# Mutating a nanobody against a mobile element protein

The target is a mobile element protein from Gammaproteobacteria, possibly a single domain of it. The binding site runs along a helix, through a short loop and onto a strand. No experiments are involved: every structure and outcome is a computational prediction.

Target sequence: MVSLRYREKFRRALYCLAVGEGDVRDRLRGAYNQIRLLRDDEVPQGIRLEWLSILEELTRHGALIQSGVILKDALNHTLSRMRNKTARKIAERIYRIAIDLQ

Starting nanobody (VHH): QVQLVESGGGLVQAGGSLRLSCAASRRTDSIREMAWFRQAPGKEREFVAKIFWVSGSTTYGDSVKGRFTISRDKGKNTVYLQMDSLKPEDTAVYYCAANTGFGVIGYAQFVDYWGQGTQVTVSS

The predicted pose of the binder on its target:
Amino acid sequence: MVSLRYREKFRRALYCLAVGEGDVRDRLRGAYNQIRLLRDDEVPQGIRLEWLSILEELTRHGALIQSGVILKDALNHTLSRMRNKTARKIAERIYRIAIDLQ
Amino acid sequence: QVQLVESGGGLVQAGGSLRLSCAASRRTDSIREMAWFRQAPGKEREFVAKIFWVSGSTTYGDSVKGRFTISRDKGKNTVYLQMDSLKPEDTAVYYCAANTGFGVIGYAQFVDYWGQGTQVTVSS
Repeated sequence: MVSLRYREKFRRALYCLAVGEGDVRDRLRGAYNQIRLLRDDEVPQGIRLEWLSILEELTRHGALIQSGVILKDALNHTLSRMRNKTARKIAERIYRIAIDLQ
Repeated sequence: QVQLVESGGGLVQAGGSLRLSCAASRRTDSIREMAWFRQAPGKEREFVAKIFWVSGSTTYGDSVKGRFTISRDKGKNTVYLQMDSLKPEDTAVYYCAANTGFGVIGYAQFVDYWGQGTQVTVSS
């Protein structure tokens, strides 16, 4: 089977969640950095809205900017305010997409 | 290229309400966030509200929280700003904004696309 980029990125994201260092929020950082690289047209329509929703949730608080300087990017700012229970739910959503693509 | 067209501005008495609309062109489907900013004479553009396009999740500036509501109609590629309990200090040119990235639209220097603006004047 031809290797598809979206399957590879979700597989790498799952690897980050499973074996990454730190807590689930730390591991979500690695997972996000894999799946954010996909273009909309690379992601199958059946999972596109869920993928975008995950990206939105992980950036919902926006960058932390003070006096024109970025102190935290949107991902780090959002994760710093996120409870572990919420982070585990997001990780599960990424996992579910990844297993559906097998 | 995205084109943003605002409408709905006008003159209103303090305590009143207005609803702004911003239609986005259909030339680009990559819009992730839309927002409203405002600029009073002699001041920098101030973030008012943003909405994530897919989920509809919202964030508000502190000065408008509880009084303004941002919403969108995905079928019309349009974002709205319902402004209630208007005060004279809400007087400004209101600008629609859109980004193709996530998480930065709340700051004017990071906005990808601006509308032309619509004047809102709140008289005392």

Residues are numbered sequentially along each chain, not by an antibody scheme. The binder's CDR1 reaches target D40, CDR2 lies against the helix around target E56, and CDR3 extends to the strand at target A63 and I65. Each mutant is built on the best design so far, called the current lead.

## 1. V54→I/G103→L

Binder V54, in CDR2, packs against target L52 and hydrogen-bonds through its backbone to target E56. G103, in CDR3, pairs backbone to backbone with target A63. In this mutant, the predicted hold on the target is weaker. No reliable pose emerges, perhaps because added bulk obstructs close backbone approach.

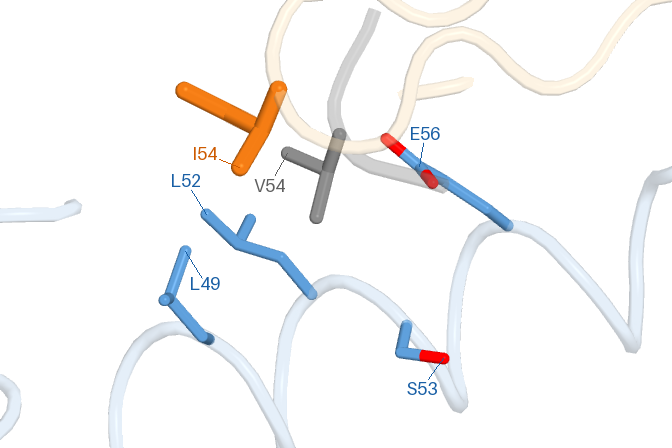
Binder V54→I near target L49, L52, S53 and E56, with the old side chain gray, the new one orange and target residues blue. Throughout, dashed lines are the polar contacts of just the one model drawn; the description keeps to bonds found in a majority of the models.

## 2. F52→S/V54→L

In CDR2, binder F52 rests on target E56 and R60, while V54 meets target L52 and E56. The mutant's predicted engagement fades. Its placement is uncertain; serine gives up a broad packing surface, though leucine may also fit poorly.

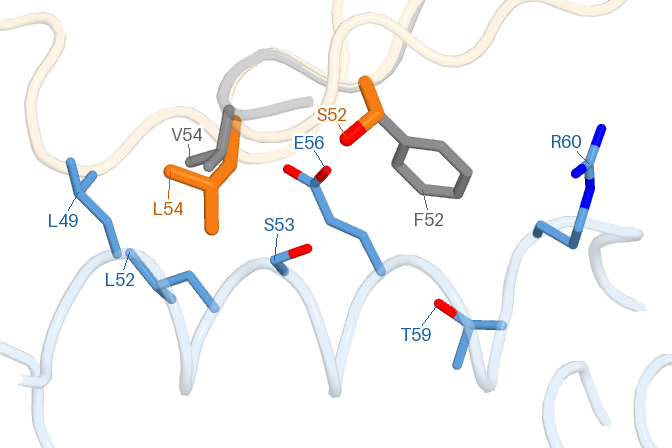
Binder F52→S/V54→L, overlaid on the earlier pose near target L52, E56 and R60.

## 3. F52→K/V54→H

The same nonpolar binder pair, covering target L52, E56 and R60, becomes polar. This mutant is predicted to engage less strongly than the current lead. The model cannot place it confidently, suggesting that possible polar bonds to target E56 do not replace the packing.

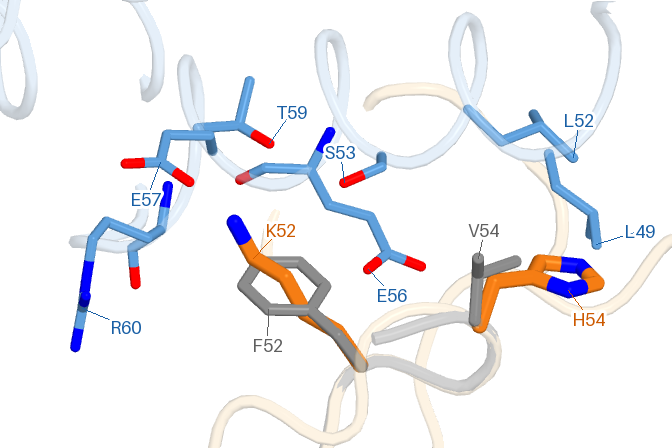
Binder F52→K/V54→H, overlaid on the earlier pose near target L52, E56 and R60.

## 4. K50→R/Y107→N

Binder K50, in CDR2, grazes target R60. Y107, in CDR3, hydrogen-bonds to the backbone of target A63 and packs against target I65. With these mutations, computed binding comes out weaker. The pose is unresolved; asparagine may be too short for tyrosine's two roles, although arginine could contribute.

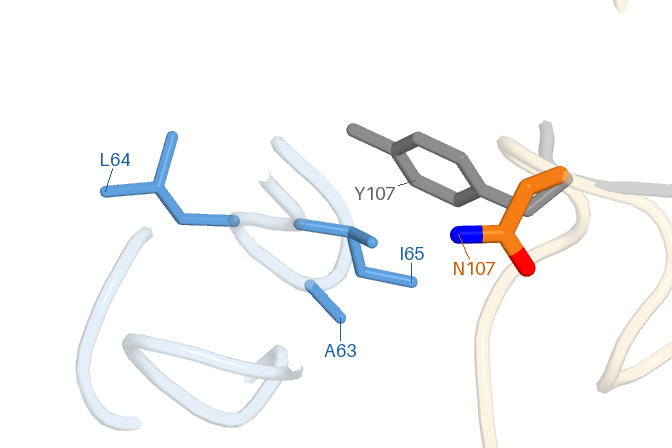
Binder Y107→N, overlaid on the earlier pose near target A63, L64 and I65.

## 5. F52→Y/F102→Y

Binder F52 covers target E56 and R60, and F102, in CDR3, lies on target L55, E56 and T59. Each ring gains a hydroxyl. The predicted binding call is a loss. No dependable pose results, so at least one hydroxyl is probably poorly accommodated.

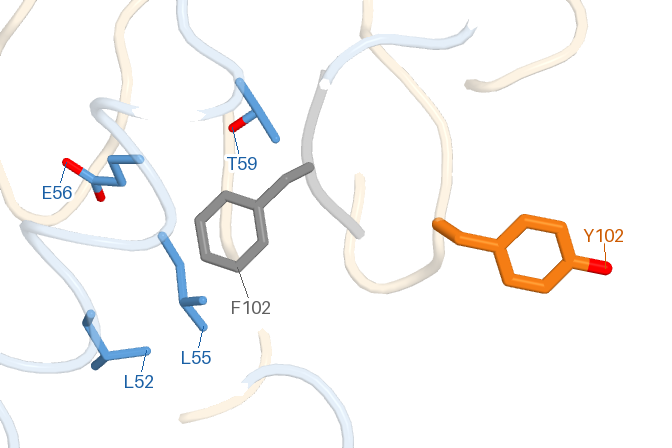
Binder F102→Y, overlaid on the earlier pose near target L55, E56 and T59.

## 6. S55→H/V104→I

Binder S55, in CDR2, hydrogen-bonds to target E56 through backbone and side chain. V104, in CDR3, brushes target A63. From what the model says, these mutations likely diminish binding. The complex is poorly defined, possibly because histidine cannot reproduce serine's short-range hydrogen bond.

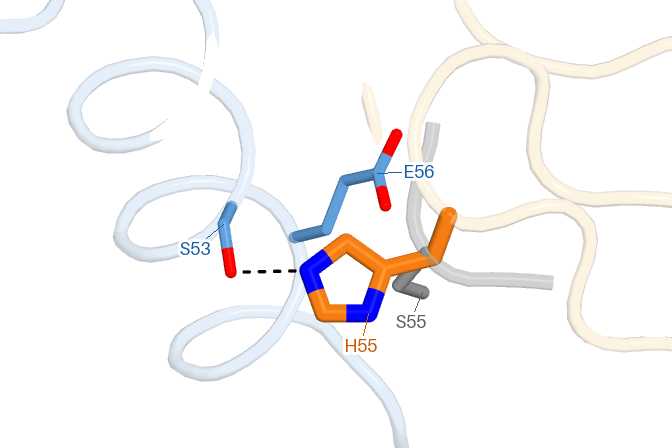
Binder S55→H near target S53 and E56.

## 7. F102→V/G103→N

Binder F102 packs on the target helix, and neighboring G103 bonds to the backbone of target A63. In this mutant, the modelled hold is weaker. No convincing arrangement appears. Shrinking the ring and enlarging the glycine could each unseat CDR3.

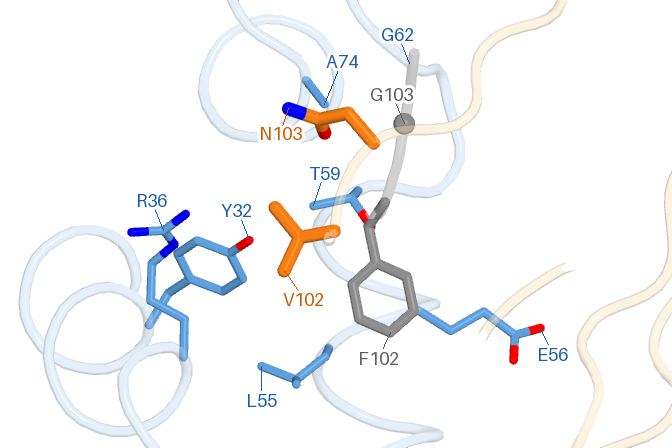
Binder F102→V/G103→N near target L55, E56, T59 and G62.

## 8. D29→V/F52→L

Binder D29, in CDR1, lightly touches target D40, while F52 packs on target E56 and R60. Predicted engagement remains about steady, and the starting design stays the current lead.

Binder V29 makes no lasting contact, but L52 preserves the ring's packing partners, suggesting that aromaticity is dispensable here. Binder S30 and W53 gain hydrogen bonds to target D40 and E56 respectively, and V54 reaches target S53, without a net benefit.

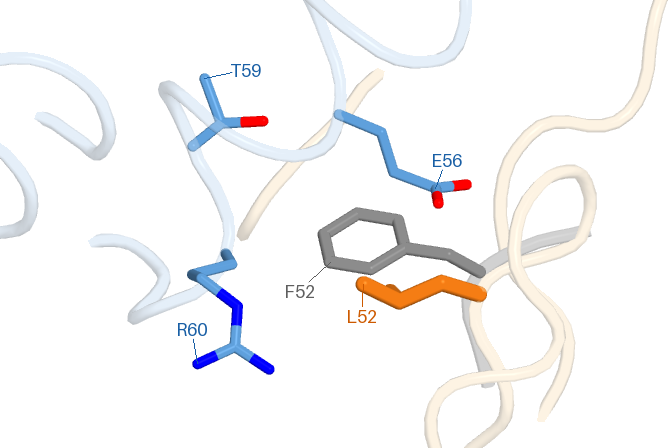
Binder F52→L near target E56, T59 and R60.

## 9. S55→T/G106→E

Binder S55 hydrogen-bonds to target E56; G106, in CDR3, has no stable contact. This mutant is predicted to engage far more strongly and becomes the current lead.

Binder T55 keeps the hydrogen bonds and adds packing against target S53 and E56, as its extra methyl group would allow. Binder E106 skims target H61 and G62, and V54 gains target L49 and S53. Tighter seating on the helix may help, but neither mutation can be credited alone.

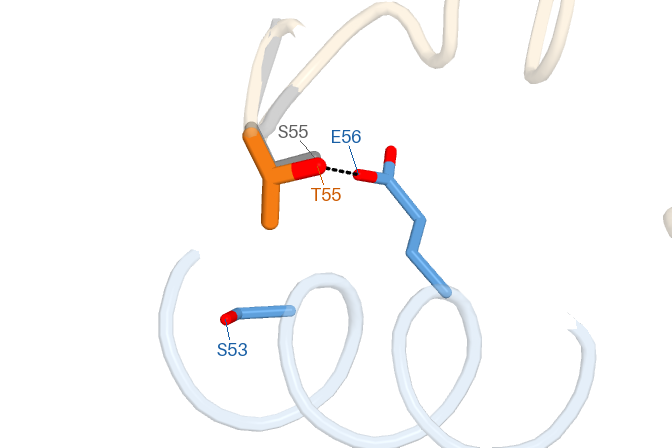
Binder S55→T near target S53 and E56.

## 10. F52→Y/F102→A

Binder F52 and F102 both pack against target E56, with target R60, L55 and T59 around them. With these mutations, predicted binding comes out far weaker. No trustworthy pose remains. Alanine removes most of one packing surface, and F52→Y again appears in a losing pair.

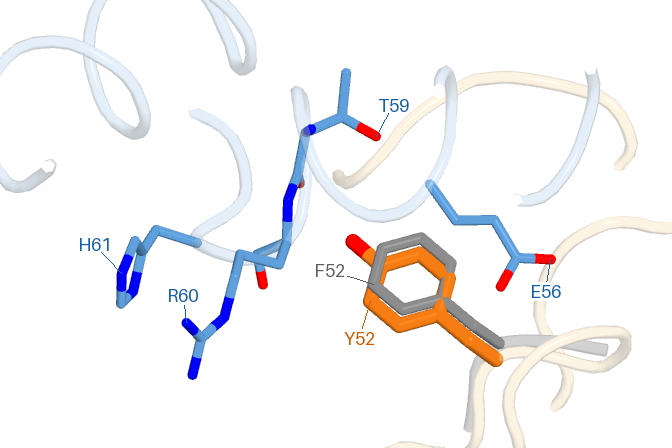
Binder F52→Y near target E56, T59, R60 and H61.

## 11. V104→L

Binder V104 makes only glancing contact with target A63. The computed binding call is a gain, and L104 is carried forward. Leucine brushes both target A63 and I65. Its longer reach may suit this nonpolar strand, though such light contacts explain the gain only partly.

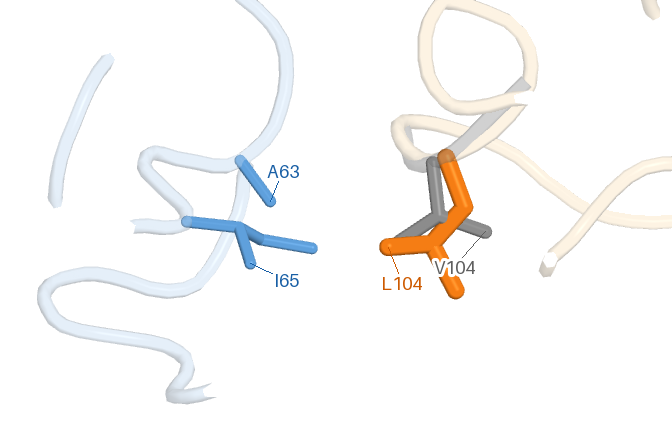
Binder V104→L near target A63 and I65.

## 12. G56→R/G101→E

Binder G56, in CDR2, grazes target E56, while G101, in CDR3, has no persistent partner. According to the model, these mutations likely enhance binding, and both join the current lead.

Binder R56 still only grazes target E56, E101 finds no steady partner, and V54 loses its packing on target S53. The contacts do not explain the gain; replacing glycines might stiffen the loops.

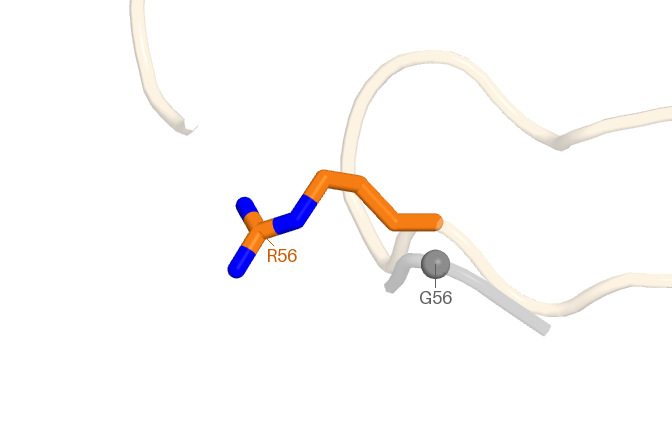
Binder G56→R, with no target residue close enough to be drawn.

## 13. G103→W

Binder G103 lies backbone to backbone with target A63. In this mutant, the predicted hold is far weaker. The model finds no secure pose. Together with the leucine and asparagine mutants, this isolated change suggests little room for a side chain here.

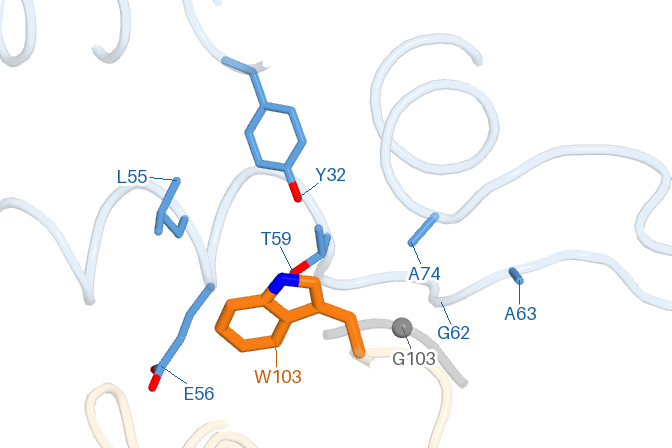
Binder G103→W, overlaid on the earlier pose near target T59, G62 and A63.

## 14. T55→S/E106→M

Binder T55 packs on target S53 and E56 and hydrogen-bonds to the latter; E106 barely reaches target H61. Modelled engagement remains roughly steady, so the current lead is kept.

Binder S55 retains the hydrogen bonds but loses the packing, M106 has no lasting contact, and R32 gains packing on target L52. Despite the earlier gain, neither threonine nor glutamate appears indispensable in this background.

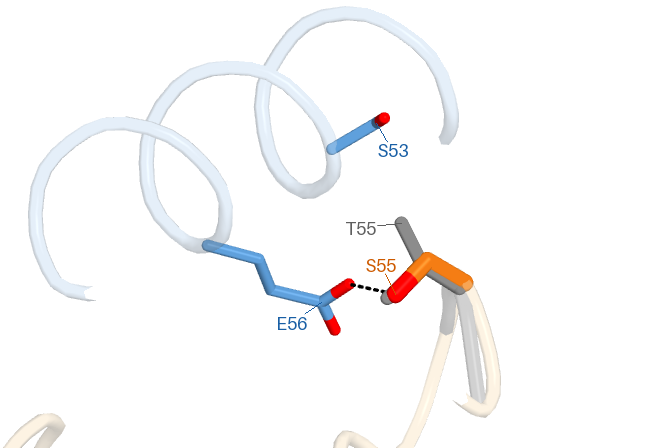
Binder T55→S near target S53 and E56.

## 15. K50→E/F52→H

Binder K50 lightly touches target T59 and R60, beside F52 on target E56 and R60. This mutant is predicted to engage far less strongly than the current lead.

Binder E50 forms no salt bridge with target R60, and H52 packs only on target E56. Although binder V54 regains target S53, uncovering target R60 plausibly costs more.

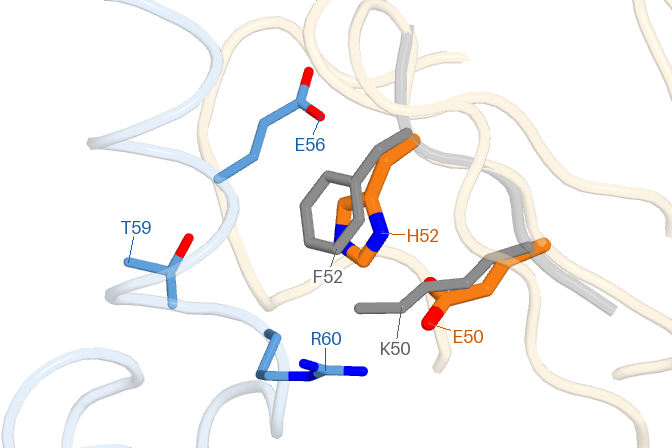
Binder K50→E/F52→H near target E56, T59 and R60.

## 16. F102→Y

Binder F102 packs against target L55, E56 and T59. With tyrosine, predicted binding comes out about equal, and the current lead keeps phenylalanine.

Binder Y102 holds the same partners, and S57 gains packing on target R60. The hydroxyl seems tolerated here, pointing to F52→Y as the likelier problem in mutant 5, although the backgrounds differ.

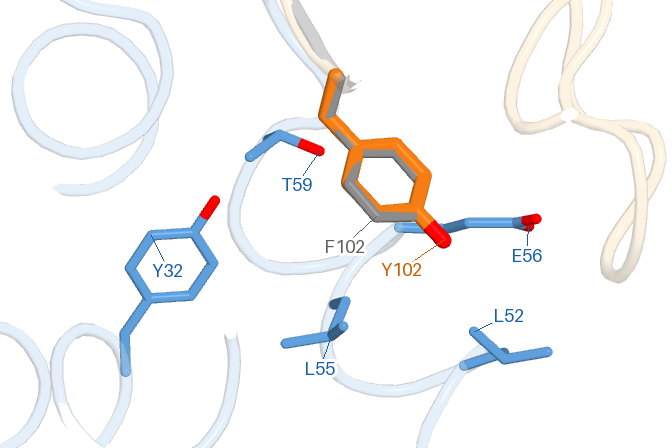
Binder F102→Y near target L55, E56 and T59.

## 17. T55→Q/F102→S

Binder T55 hydrogen-bonds to target E56, which F102 covers along with target L55 and T59. The predicted binding call is a large loss. The mutant cannot be positioned with confidence. Glutamine may overshoot the short hydrogen bond, and serine cannot replace the ring's surface.

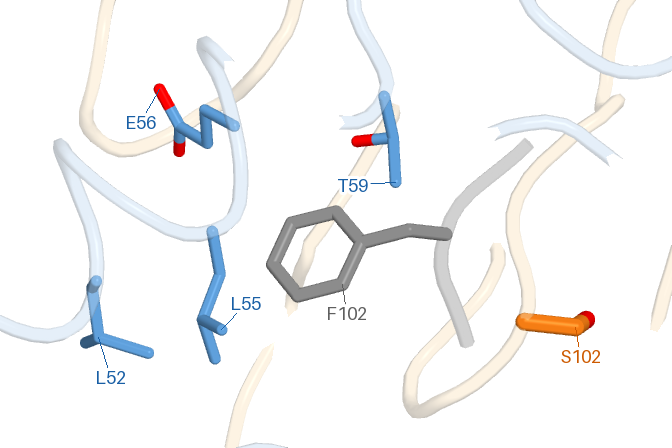
Binder F102→S, overlaid on the earlier pose near target L55, E56 and T59.

## 18. F52→T/F102→L

Binder F52 spans target E56 and R60, and F102 spans target L55, E56 and T59. The model indicates that these mutations likely diminish binding greatly.

Binder T52 packs on and hydrogen-bonds to target E56 but loses target R60. Binder L102 keeps the ring's partners, and R32 gains target L52. Losing target R60 again is a plausible cause, though leucine's smaller surface may contribute.

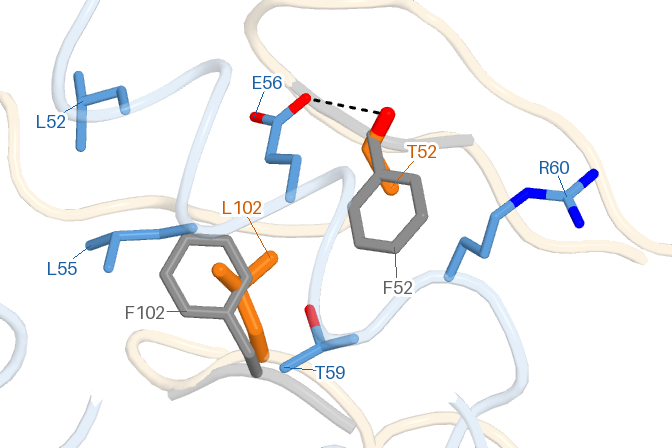
Binder F52→T/F102→L near target L55, E56, T59 and R60.

## What the target wants from a binder

The best design is mutant 12, carrying S55→T, G56→R, G101→E, V104→L and G106→E. It is predicted to bind far better than the starting nanobody, with a confidently modelled interface.

Final sequence: QVQLVESGGGLVQAGGSLRLSCAASRRTDSIREMAWFRQAPGKEREFVAKIFWVTRSTTYGDSVKGRFTISRDKGKNTVYLQMDSLKPEDTAVYYCAANTEFGLIEYAQFVDYWGQGTQVTVSS

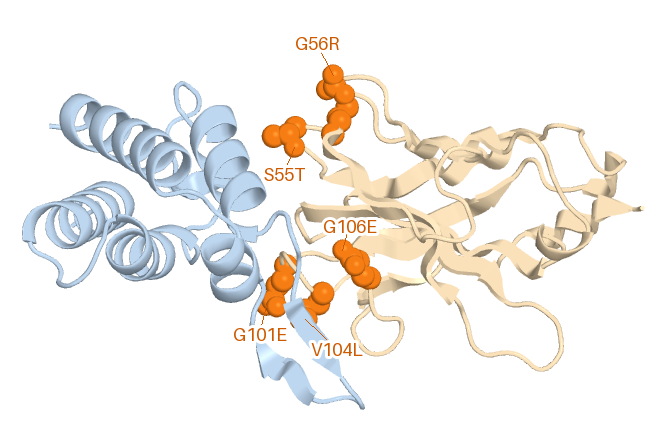
The final complex, with the target pale blue, the binder pale orange and side chains that differ from the start as orange spheres.

The predictions favor surrounding target E56 with packing and hydrogen bonds. Binder position 52 suits phenylalanine or leucine, which also reach target R60, and position 102 suits phenylalanine or tyrosine over target L55 and T59. Position 55 suits a small hydroxyl side chain, threonine or serine, beside the backbone bonds of binder W53 and V54. Valine at 54 also covers target L49 and L52.

At the target strand, the predictions favor glycine at binder 103 for backbone pairing with target A63, and leucine at 104. Binder Y107 bonds to that same backbone and joins F110 against target I65. At target D40, binder R32 supplies a salt bridge and S30 a hydrogen bond. The charged residues at binder 56, 101 and 106 accompany predicted gains without a clear contact role.

The predictions argue against bulk at binder 103, polar replacements at 52, small residues at 102 and large ones at 54 or 55. Of these warnings, only the one for position 103 is backed by an isolated mutation.